User: The target is a phage tail protein.

Target sequence: MAVGSRLDPFSAFLFRVEVRGIVEGFFRECSGLESTIQVIEDPQFGRGMMGKLPGRIVYANLTLRQGLTPSMTLYQWHLQALQGTIQRVNGSILQVGPDGQRQLARWNFTNGWPTKYTGPSFNASNNELSIETFEIVHEGLERVM

Starting minibinder: HHKTREEIDEEADREFDALWKEVGKELRKSIRKKAKEKGLDLSEDEVDALAEKALKKAEKESRQAFRLMMRLRAQQ

Here is the predicted structure of the unmutated complex.
């Protein structure tokens, strides 16, 4: 095939979100694909530096920006949380190629729910449309691909 | 019972057009809010020009992504 315009900085890589195995949206940006083991330093009384011990595991919230969702499913899920009903579900974040289908990486998240939704807005820093943004809190992250 | 690719795309375009109209309304609200925060007094014509430019810039890629999502959901 001829070389396409795959150098468009707007859509070179995409993040696809699946909830309960169903595609619920594409987003241009995803942050928070991280986990941290907190380090406990335990200085012994009257001695030099102590070793470093593993502490609690902390997961950052997933932030999905500049997205498009084909149904009200993600928004209604967030609306349930606003109304006091937290429905925790498992899902996946996939980094996909320019055709939206080739999977480049996959993370599974556990017991997630969307704590924040931001609707369509003007991005003044680049004078562009930002359609939807979701922030998902969760209790586990595993890279599986 | 299967939908053809063309049937899926036609449905996606109809749903996208409805979505895009609502996106345009929310975008105009966002432009007015940000202008007010910066102390800018934009006319409605200026708001419309900014909104239409941003919408036009984003529409083709967004429609293509929406079609792809509908095709992928139909496969699942």
């Amino acid at each position: 095939m001829a070389v396409g315009s795959r150098l468009d900085p707007f859509s070179a890589f995409l993040f696809r979100v699946e909830v309960r195995g169903i595609v619920e949206g594409f987003f241009r940006e995803c942050s928070g694909l991280e986990s941290t083991i907190q380090v406990i330093e335990d200085p012994q009384f009257g001695r030099g530096m102590m070793g470093k011990l593993p502490g609690r595991i902390v997961y950052a919230n997933l932030t999905l920006r500049q997205g498009l969702t084909p149904s009200m499913t993600l928004y209604q899920w967030h609306l349930q949380a606003l109304q006091g009903t937290i429905q925790r579900v498992n899902g996946s974040i996939l980094q996909v190629g320019p055709d939206g289908q080739r999977q480049l990486a996959r993370w599974n998240f556990t017991n997630g729910w969307p704590t924040k939704y931001t609707g369509p807005s003007f991005n003044a820093s680049n004078n562009e449309l930002s359609i939807e943004t979701f922030e998902i809190v969760h209790e586990g992250l595993e890279r599986v691909m | 019972h299967h939908k053809t690719r063309e049937e899926i795309d036609e449905e996606a375009d109809r749903e996208f057009d409805a979505l895009w109209k609502e996106v345009g309304k929310e975008l105009r609200k966002s432009i007015r809010k940000k202008a007010k925060e910066k102390g800018l007094d934009l006319s409605e014509d200026e708001v419309d020009a900014l909104a239409e430019k941003a919408l036009k810039k984003a529409e083709k890629e967004s429609r293509q992504a929406f079609r792809l999502m509908m095709r992928l959901r139909a496969q699942q």

All structures and binding effects here are predictions, not measurements, and may be mistaken.

What does A65->H do to the binder?

Reply: Predicted affinity rises, and this variant becomes the reference. On binder helix 2, A65 only grazes target L68, whereas histidine reaches target L14 and R28. Binder E15 also gains contact with target P70, and binder F16 and W20 with target L68. The added packing may outweigh losses such as the salt bridge from binder R73 to target E24.

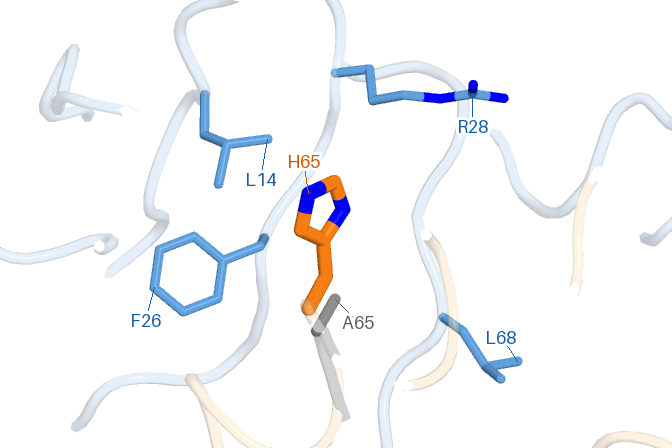
A65->H near target L14, F26, R28 and L68, with the old side chain gray, the new one orange and target residues blue. Here and below, any dashes link polar atoms that lie close in one sampled model; only those that persist from model to model count as bonds in the text.

User: What about K34->R with L68->K?

Reply: Computed binding goes down sharply. In the reference, binder K34 lies against target F122, and binder L68 against target F26, D99 and G100. The variant has no reliable bound model. A charge beside target F26 may be costly, but the changes cannot be separated.

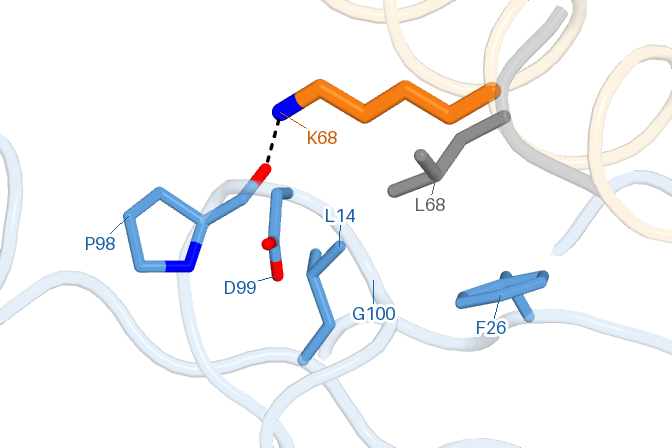
L68->K near target F26, D99 and G100.

User: And L27->V?

Reply: It brings a large predicted loss. L27 on helix 1 rests against target F122 and L129, which valine only brushes. This hydrophobic patch seems to need leucine's reach, and valine is also less suited to helices.

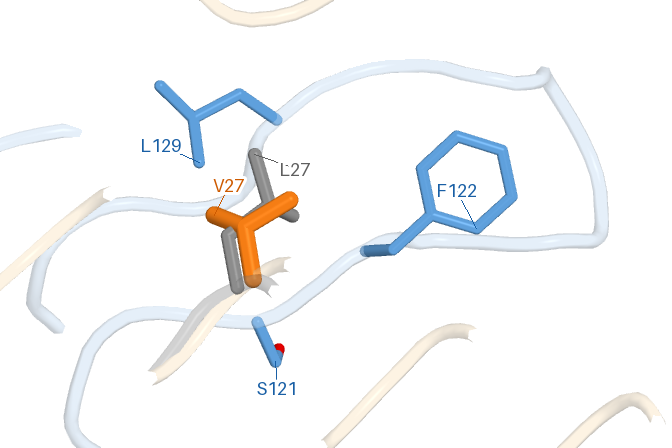
L27->V beside target S121, F122 and L129.

User: How do L55->F, L68->V and Q76->E fare together?

Reply: They underperform badly in silico, with no dependable placement on the target. Beforehand, binder L55 skims target L129, binder L68 covers target F26, and Q76 at the binder's tip hydrogen-bonds to the backbone of target G21 and V23. Crowding, lost packing or the new charge could each contribute.

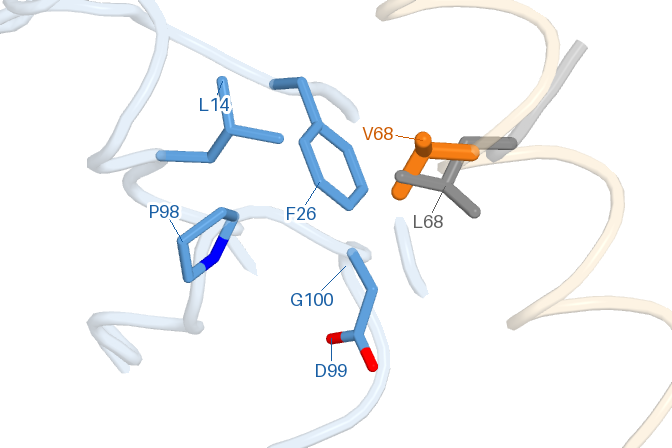
L68->V with target L14, F26 and G100.

User: What happens with A18->K and A58->R?

Reply: Predicted affinity is about level, so neither is kept. Binder position 18 makes no lasting contact either way. On helix 2, A58 hardly reaches target L129, while arginine meets target L129 and I131 and hydrogen-bonds to target Q66 and the L129 backbone. It also sits near target R28, where repulsion may offset those additions.

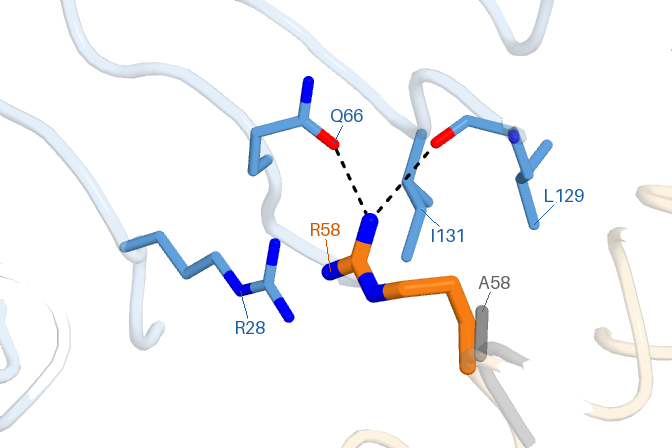
A58->R among target R28, Q66, L129 and I131.

User: And E59->D?

Reply: Predicted affinity falls. Neither side chain steadily touches the target, so direct contacts don't explain it. Aspartate favors helices less and may unsettle helix 2. Elsewhere, binder H65 loses contact with target R28, and binder W20 with target L68.

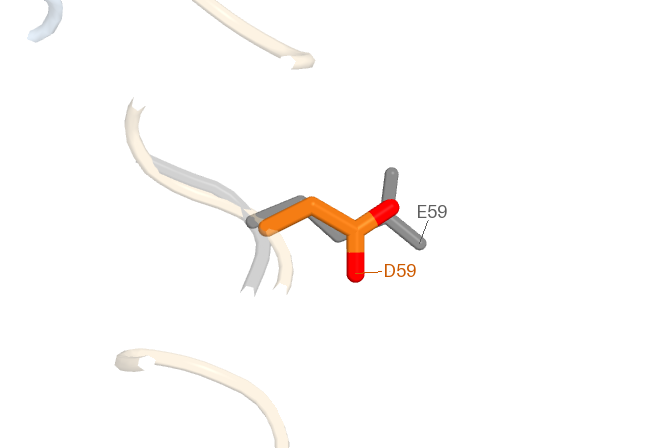
E59->D, with no target residue close enough to draw.

User: What of L27->F, L55->F and F66->L?

Reply: The predicted loss is large, and the binding geometry is uncertain. Binder L27 and L55 both sit near target L129 in the reference, so two added rings might crowd that spot. Binder F66 also gives up the ring that lies on target L68 and P70. No single cause is isolated.

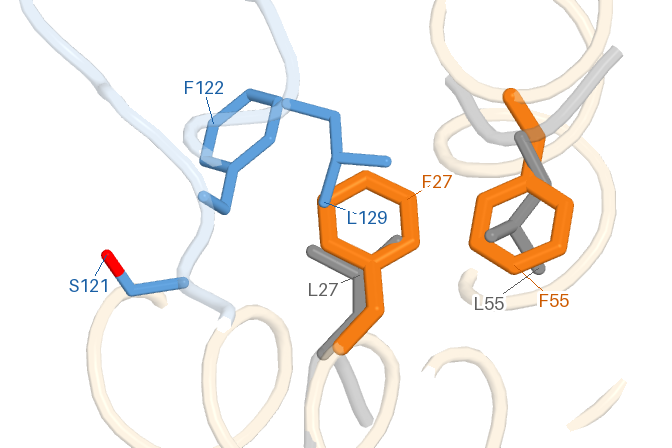
L27->F and L55->F near target S121, F122 and L129.

User: How about S30->A with R73->E?

Reply: Computed binding drops steeply, leaving no trustworthy model of the complex. In the reference, binder S30 hydrogen-bonds to the backbone of target F122, and binder R73 to target S71. Alanine lacks the hydroxyl, and glutamate brings negative charge near target E24. Either could hurt.

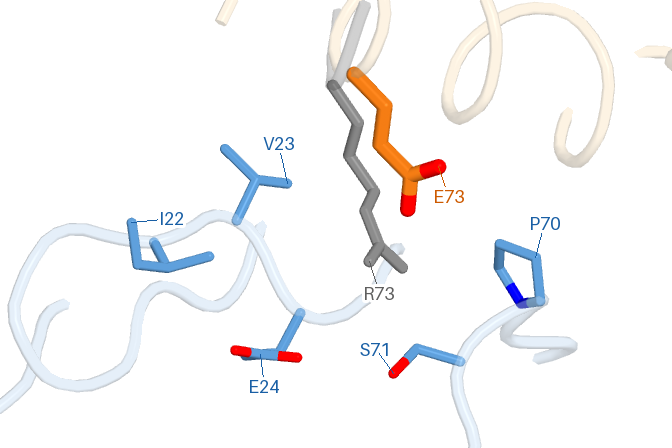
R73->E beside target V23, E24 and S71.

User: What do E6->K, A58->R and F66->H do?

Reply: This variant far outperforms the reference in silico and replaces it. Binder position 6 has no steady contact before or after. R58 again reaches the backbone of target L129, but now forms a salt bridge with target E128. Binder position 66 trades packing against target L68 and P70 for a hydrogen bond and packing with target T69, while binder S62 gains a hydrogen bond to the backbone of target L68. Better polar pairing is a plausible reason, though no change can take the credit alone.

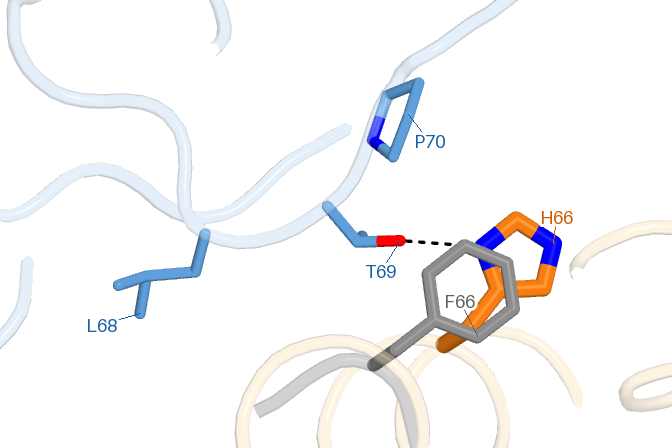
F66->H next to target L68, T69 and P70.

User: And V23->I with L55->A?

Reply: Predicted affinity falls a long way. On helix 1, isoleucine keeps valine's contacts with target P120 and L129 but loses target P70. Binder position 55 only skims target L129 in both designs. The hydrogen bonds from binder S62 and H66 disappear, suggesting that the altered side chain sizes shift how the helices sit.

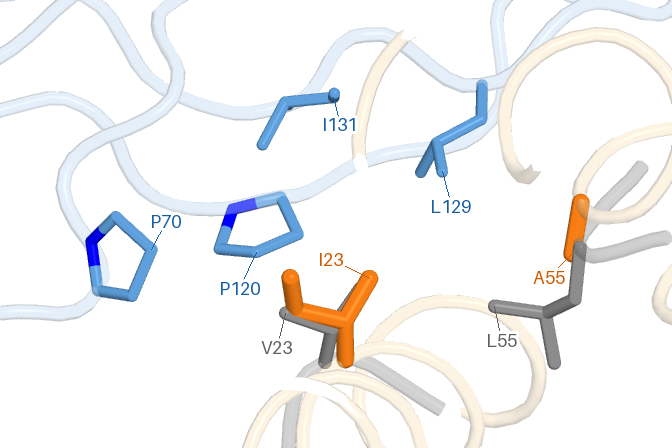
V23->I and L55->A with target P70, P120, L129 and I131.

User: What does K38->I do?

Reply: It gives a large predicted loss, with no reliable bound structure. K38 on helix 1 only grazes target A124, so its contacts don't explain the size of the effect.

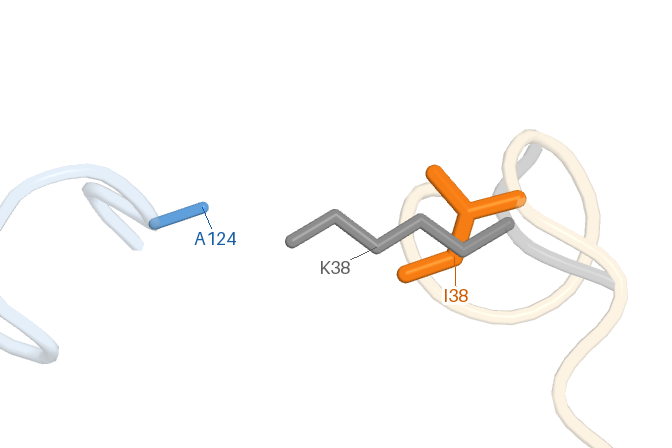
K38->I near target A124.

User: And E26->L?

Reply: Computed binding goes far down. E26 on helix 1 leans on target P120, and the leucine variant cannot be placed with confidence. The position may need a polar or charged tip as well as packing.

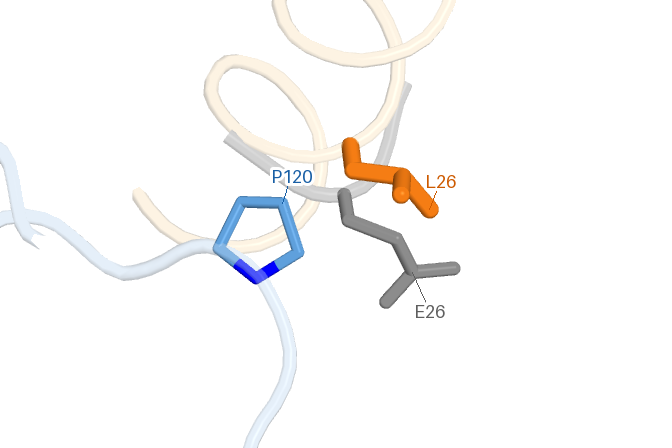
E26->L beside target P120.

User: How do A54->S, E61->Y and S62->F fare?

Reply: They underperform heavily in silico, and no clear binding mode emerges. In the reference, these helix 2 residues respectively touch target E128, form a salt bridge with target R28 and hydrogen-bond to the backbone of target L68. Replacing two polar partners with bulky rings may spoil that fit, though individual effects are unresolved.

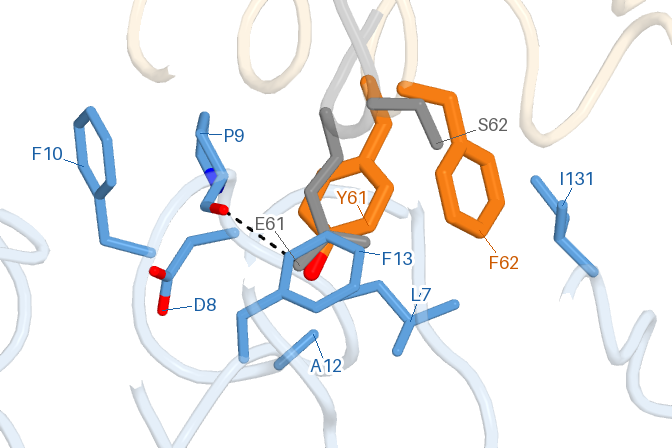
S62->F and E61->Y near target P9, F10, F13 and I131.

User: What about I31->M?

Reply: Predicted affinity is essentially unchanged, so binder I31 stays. Both side chains contact target F122, which appears to accept either hydrophobic shape. Binder A54 gains contact with that ring, while binder S30 loses its hydrogen bond to the same residue's backbone.

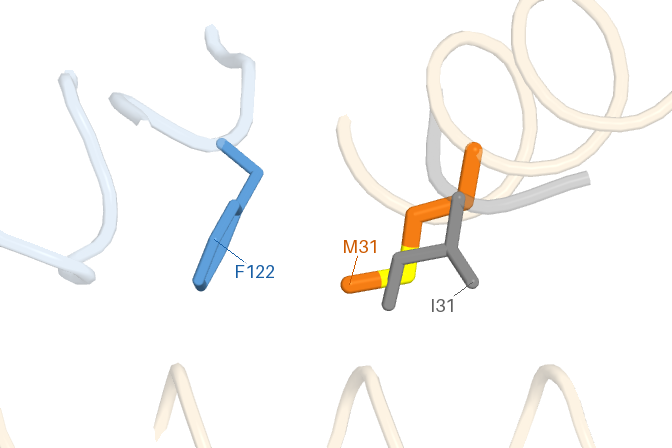
I31->M against target F122.

User: And R58->H with H65->A?

Reply: Computed binding goes up, making this the reference. Binder H58 still touches target L129, but replaces arginine's salt bridge and backbone bond with a hydrogen bond to target E128. Restored binder A65 gives up target L14 and F26, keeps target L68 and meets target F10, as binder E61 now does too. Binder H66 loses its contacts with target T69.

Alanine may leave room for target F10, although neither change is isolated. Since H65 gives a predicted gain in the starting design, its value may depend on its neighbors.

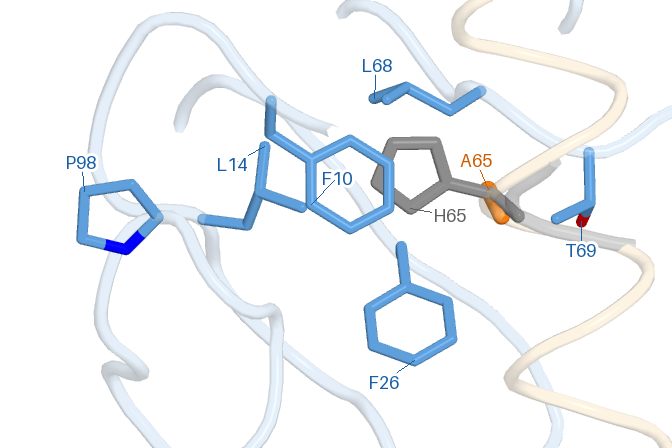
H65->A among target F10, L14, F26 and L68.

User: What does L68->M do?

Reply: Computed binding holds roughly steady, and the reference keeps leucine. Binder L68 contacts target F10, F26, G100 and Q101, of which methionine retains F26 and Q101. A long nonpolar side chain may be enough here.

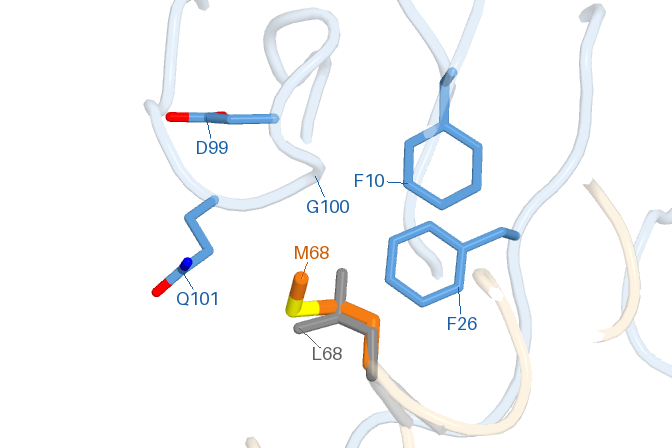
L68->M near target F10, F26, G100 and Q101.

User: Which design is best overall?

Reply: The one carrying E6->K, A58->H and F66->H, a large predicted gain over the start with a confidently modelled interface.

Final sequence: HHKTRKEIDEEADREFDALWKEVGKELRKSIRKKAKEKGLDLSEDEVDALAEKALKKHEKESRQAHRLMMRLRAQQ

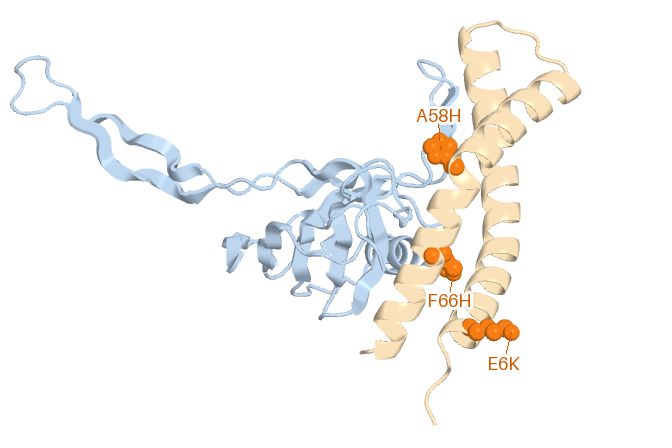
The final complex, with the target pale blue, the binder pale orange and side chains that differ from the start as orange spheres.

User: What does this target want from a binder?

Reply: The predictions favor a hydrophobic face on helix 1, with binder W20, V23, L27 and I31 covering target P70, P120, F122, L129 and I131. Beside it, binder S30 hydrogen-bonds to the target backbone.

On helix 2 they favor matched polar groups: binder K57 and H58 with target E128, binder E61 with target S11 and R28, binder S62 with the backbone of target L68, and binder R73 with target E24. Binder position 68 suits leucine or methionine against target F26. The best design also has a small A65 beside target F10, along with K6 and H66, whose separate contributions are unknown.

In the binder, the predictions argue against valine at 27, leucine at 26, isoleucine at 38 and aspartate at 59, even though the last two positions scarcely meet the target. Less certainly, because they come from combined changes, they disfavor bulky rings at 27, 55, 61 and 62, lysine or valine at 68, a negative charge at 73, and V23->I paired with L55->A.